User: The target is an HTH arsR-type domain-containing protein from the Parcubacteria group.

Target sequence: MRFDSPEADLIFTALGNKTRRRILQRLSQKPARSISELARAFGISNTAASNQIKILEQAELVIRSQRGKYNHVILAPERTLEILLAIASQFS

Starting antibody Fv, numbered sequentially along each chain: VH: DVQLKQSGPGLVQPSQSLSITCTVSGFSGTSYYDHWVRQSPGKGLEWLGVIFSTGVTNYNAAFISRLTISKDNSKSQVFFKMNSLQANDTGIYYCGRKDYRGGMSYWGQGTSVTVSS VL: DIQMTQTTSSLSASLGDRVTISCRASQDINLVLNWYQQKPDGTVKLLIYYAANLQSGVPSRFSGSGSGTDYSLTISNLEQEDIATYFCQQLFSRLRTFGGGTKLEIK

Model: All structures and binding effects here, however plausible, are computed rather than measured.

User: What consequence does H:S31D have for binding?

Model: Predicted binding is essentially unchanged, so the starting design stays the reference. This CDR-H1 serine hydrogen-bonds to target E60. Aspartate forms a salt bridge with target R79 but sits near the like-charged E60, and the effects may cancel.

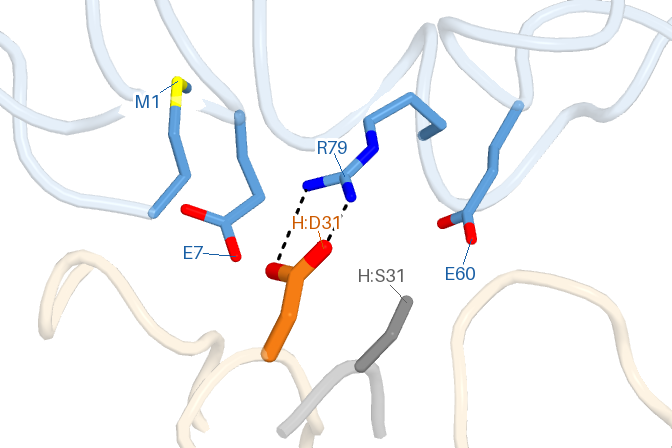
H:S31D near target E60 and R79, with the old side chain gray, the new one orange and target residues blue. Throughout, dashed lines are the polar contacts of just the one model drawn; a bond that most other predictions lack is treated as absent in the text.

User: What happens when the binder carries L:R96G?

Model: Modelled binding stays about level, and the reference stands. CDR-L3 loses its salt bridge to target E78, but H:K98 forms one instead, which may make the arginine dispensable.

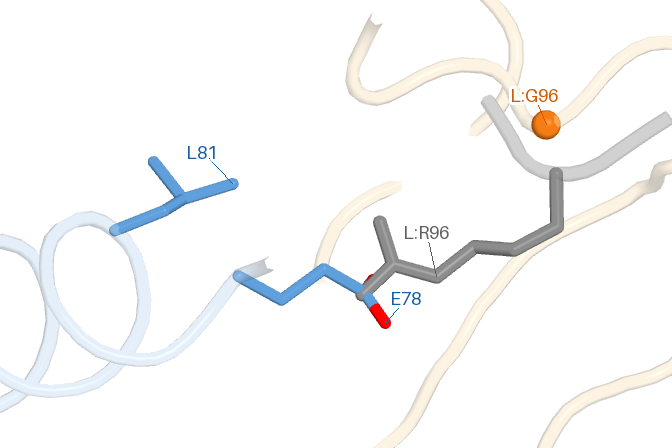
L:R96G beside target E78 and L81.

User: Does H:S31A+H:Y100K+L:Y50L reduce affinity?

Model: No, predicted affinity stays much the same, and the set is not kept. Alanine gives up the hydrogen bond to target E60. In CDR-H3, lysine trades tyrosine's packing and hydrogen bond for salt bridges to target E7, E60 and E82, though it lies near the positive R79. In CDR-L2, leucine preserves the contact with target I63. The individual effects cannot be separated.

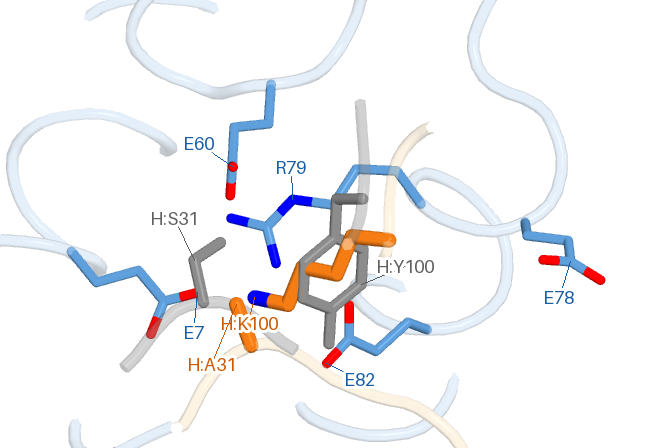
H:Y100K and H:S31A with target E7, E60, E78, R79 and E82.

User: How does L:N30T+L:Y50K+L:N53Y affect binding?

Model: Binding is predicted to weaken, so the set is dropped. In the reference, L:N30 hydrogen-bonds to the target's Q29 backbone, L:Y50 rests against I63, and L:N53 hydrogen-bonds to S65. The variant cannot be placed reliably, and no single mutation can be blamed.

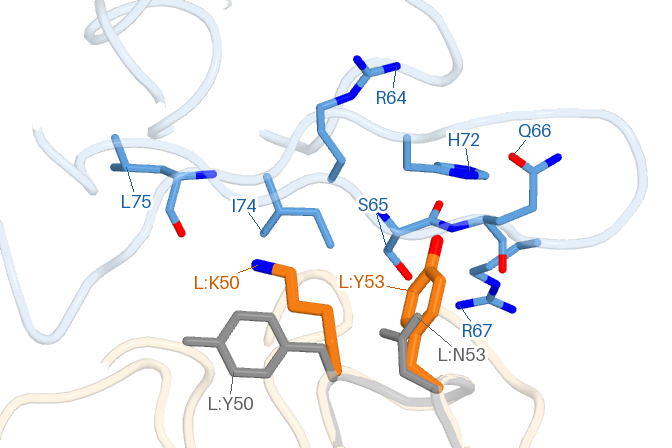
L:N53Y and L:Y50K laid onto the reference pose near target S65, R67 and I74.

User: What happens with H:Y33G+H:Y100D+L:V32F?

Model: Predicted binding deteriorates sharply, and the reference stays. Both tyrosines originally lie against target E78, and L:V32 touches target P77. Removing two rings, adding negative charge near glutamates and enlarging the valine could each hurt, but the variant's pose is too uncertain to tell.

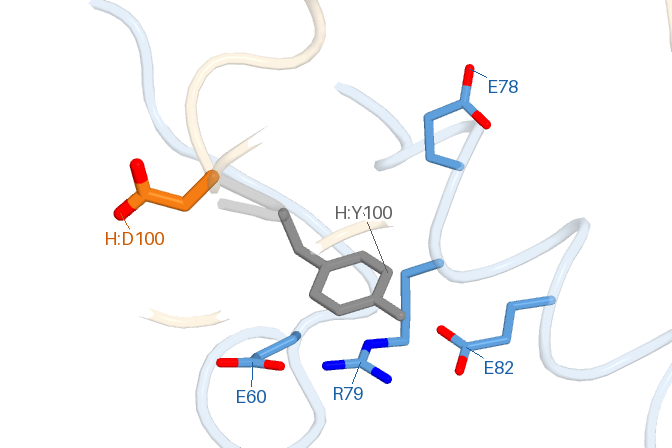
H:Y100D among target E60, E78, R79 and E82.

User: Does L:Y50D alone reduce affinity?

Model: Yes, predicted affinity falls steeply, and the mutation is rejected. No dependable pose emerges, but a short, charged side chain is probably a poor cover for the hydrophobic target I63. Leucine, tolerated in round 3's combination, fits that reading.

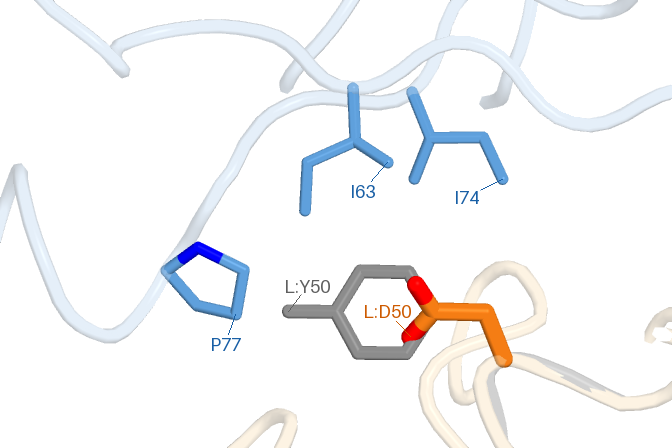
L:Y50D laid onto the reference pose near target I63, I74 and P77.

User: What consequence does H:F52L have?

Model: Binding is expected to weaken, so phenylalanine stays. This CDR-H2 ring lies against L81 and E82 on a target helix. Leucine's contacts are unresolved, but its smaller, branched shape may not replace a broad, flat ring.

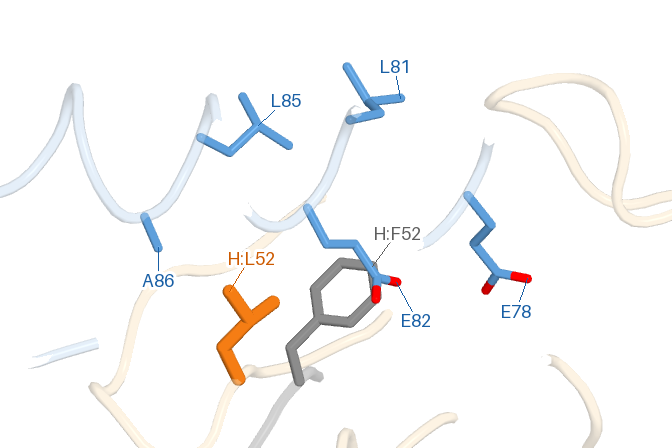
H:F52L facing target E78, L81, E82, L85 and A86.

User: What happens when the binder carries H:Y100N?

Model: Modelled binding deteriorates, and the reference is retained. The tyrosine lies along target E78, R79 and E82 and hydrogen-bonds to E82. Asparagine may lack the reach of tyrosine or lysine, though there is no trustworthy pose to confirm it.

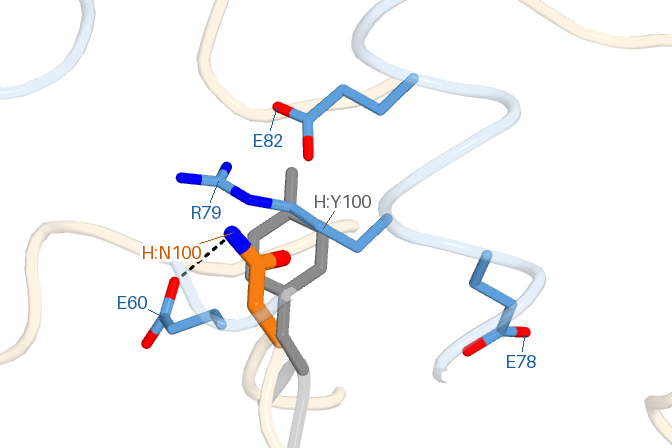
H:Y100N near target E60, E78, R79 and E82.

User: Does H:S31Q+H:Y100F+L:N30Q reduce affinity?

Model: Yes, by a large predicted margin, so none is kept. All three original residues make hydrogen bonds, to target E60, E82 and the Q29 backbone respectively. Phenylalanine lacks the hydroxyl, and the glutamines change the reach of the other two. With the complex poorly defined, the cause remains open.

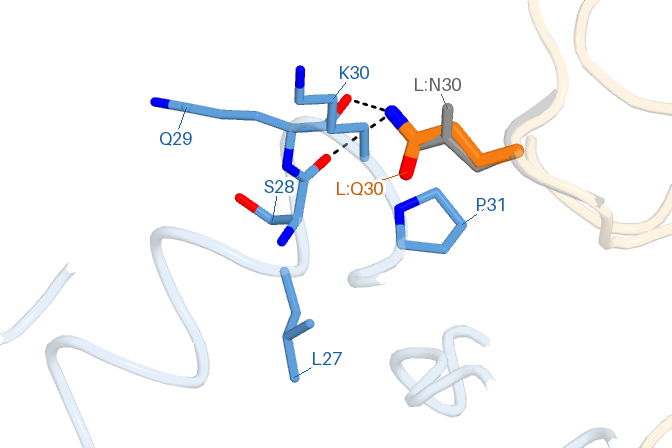
L:N30Q beside the target stretch from L27 to P31.

User: What does L:L31E do to binding?

Model: Predicted binding becomes stronger, and this variant becomes the reference. The CDR-L1 leucine touches target P31, R67 and I74. Glutamate still lies against P31 and I74, while adding a salt bridge to R67 and a hydrogen bond to H72. It seems to suit both the nonpolar and the polar parts of this patch.

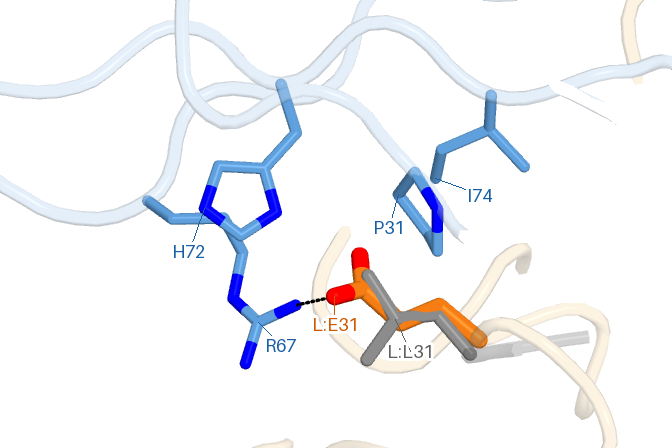
L:L31E with target P31, R67, H72 and I74.

User: What happens if H:N58W is added?

Model: Predicted binding deteriorates badly, so asparagine stays. This CDR-H2 residue only grazes target L81 and L85. Those leucines might seem to invite a hydrophobic partner, but tryptophan may be too bulky. That is conjecture, since the variant has no reliable placement.

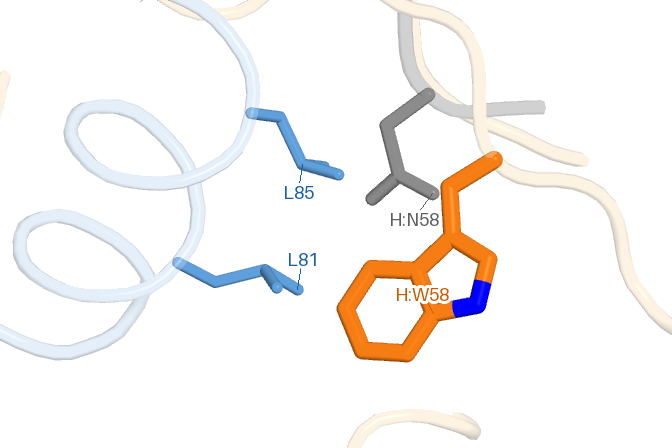
H:N58W opposite target L81 and L85.

User: Does H:Y100E reduce affinity?

Model: No, computed affinity stays about the same, and the reference holds. Glutamate loses tyrosine's contacts with target E78, R79 and E82 and sits against the like-charged E60. Compensation may come from H:K98 pairing with target E78 and from new CDR-L2 contacts. Modelled binding therefore does not strictly require a ring here.

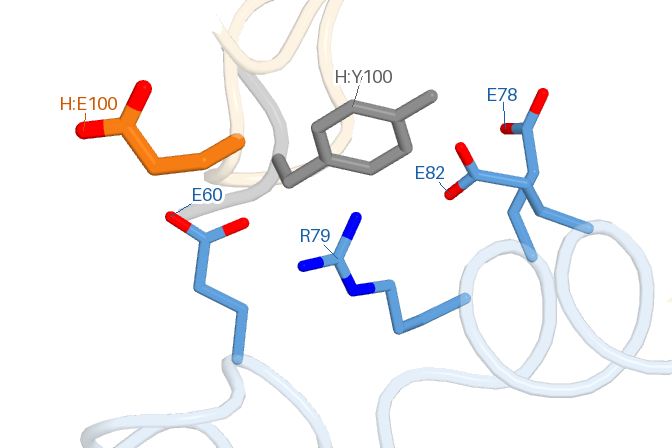
H:Y100E among target E60, E78, R79 and E82.

User: What consequence does L:F92N have?

Model: Next to none is predicted, and it is not adopted. This CDR-L3 phenylalanine only brushes target S28 and P77, and asparagine makes no lasting contact. L:N30 also loses its hydrogen bond to the target's Q29 backbone, apparently at little cost.

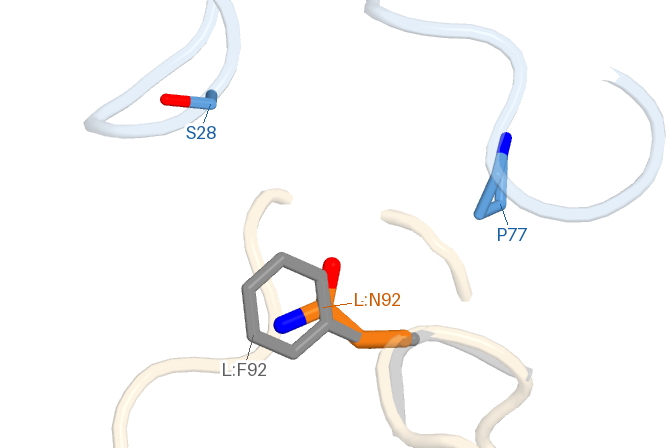
L:F92N near target S28 and P77.

User: What happens when the binder carries L:R96Y?

Model: Modelled binding improves, making this the new reference. Tyrosine lies against target E78 in place of arginine's salt bridge. H:H35 now hydrogen-bonds to E78, while H:Y33 shifts its hydrogen bond to target E82. Since glycine brings no gain in round 2, the benefit probably involves the tyrosine itself rather than just removing arginine.

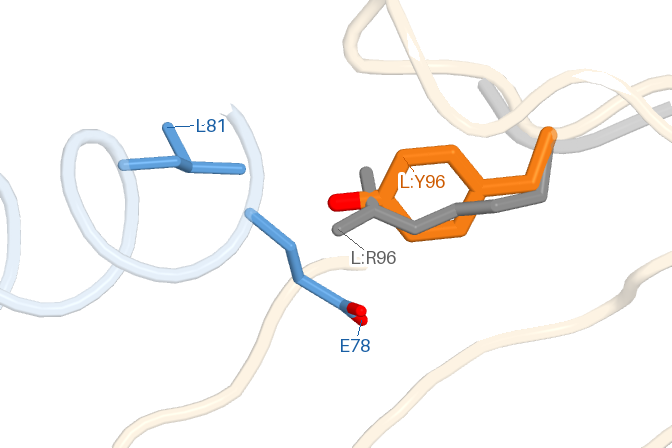
L:R96Y beside target E78 and L81.

User: Does H:S53A+L:V32A+L:L95T reduce affinity?

Model: No, it raises predicted affinity, and all three join the reference. H:S53 has no stable target contact by this stage, whereas alanine's backbone hydrogen-bonds to target E82. Neighboring H:T54 also gains packing and hydrogen bonds with E82. L:V32A lightens the contact with target P77, and L:L95T has no steady contact before or after. A better-seated CDR-H2 may explain the gain, but no mutation can be credited alone.

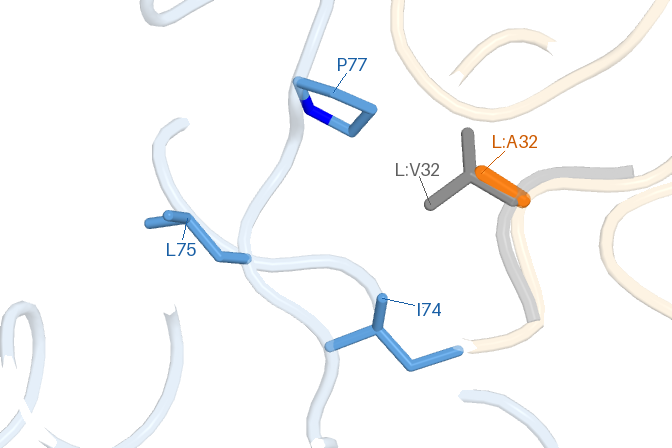
L:V32A near target I74, L75 and P77.

User: How does L:Y50Q affect binding?

Model: Binding is predicted to weaken, so tyrosine stays. The ring now covers target I63, I74 and P77. Glutamine keeps the latter two and gains a hydrogen bond involving the backbone with target R67, but loses I63, as does H:Y100. As with aspartate, polarity seems a poor substitute for hydrophobic cover.

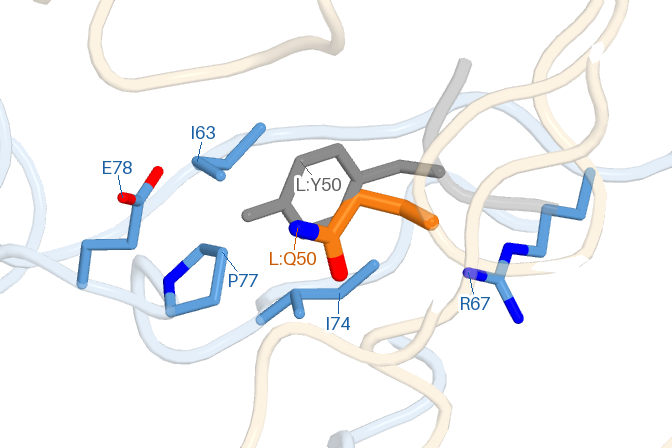
L:Y50Q with target I63, R67, I74, P77 and E78.

User: Which design is best overall, and what does this target want?

Model: The round 15 design, carrying H:S53A+L:L31E+L:V32A+L:L95T+L:R96Y, has far better predicted binding than the start and a confidently modelled interface.

Final sequence: VH: DVQLKQSGPGLVQPSQSLSITCTVSGFSGTSYYDHWVRQSPGKGLEWLGVIFATGVTNYNAAFISRLTISKDNSKSQVFFKMNSLQANDTGIYYCGRKDYRGGMSYWGQGTSVTVSS VL: DIQMTQTTSSLSASLGDRVTISCRASQDINEALNWYQQKPDGTVKLLIYYAANLQSGVPSRFSGSGSGTDYSLTISNLEQEDIATYFCQQLFSRTYTFGGGTKLEIK

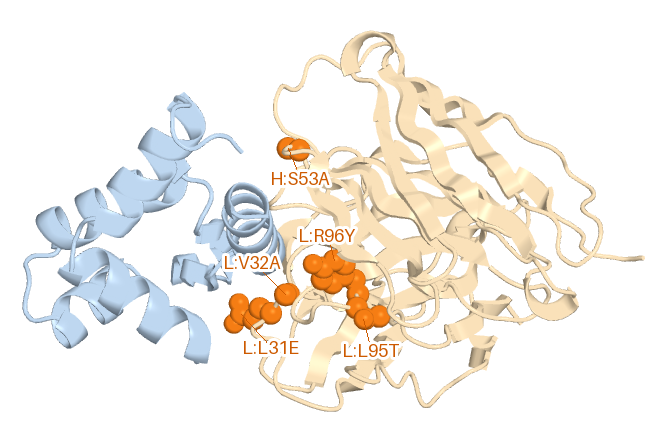
The whole final complex, with the target pale blue, the binder pale orange and side chains that differ from the start as orange spheres.

On the target helix bearing E78 and E82, the predictions favor aromatic packing combined with hydrogen bonds. L:Y96, H:H35 and H:K98 surround E78, H:Y33 and H:F52 span both glutamates, and H:A53 and H:T54 hydrogen-bond to E82.

On the target's strands, they favor glutamate at L:31 to meet R67 and H72, and a large hydrophobic side chain at L:50, with tyrosine covering I63, I74 and P77. The hydrogen-bonding L:N30 and L:N53 seem worth keeping, though neither is changed alone. H:31 and L:92 look more forgiving, and H:100 keeps tyrosine but tolerates some long, charged alternatives.

The predictions argue against aspartate or glutamine at L:50, leucine at H:52, asparagine at H:100 and tryptophan at H:58. They also suggest that a salt bridge alone is no guarantee of gain, especially where a like charge sits nearby.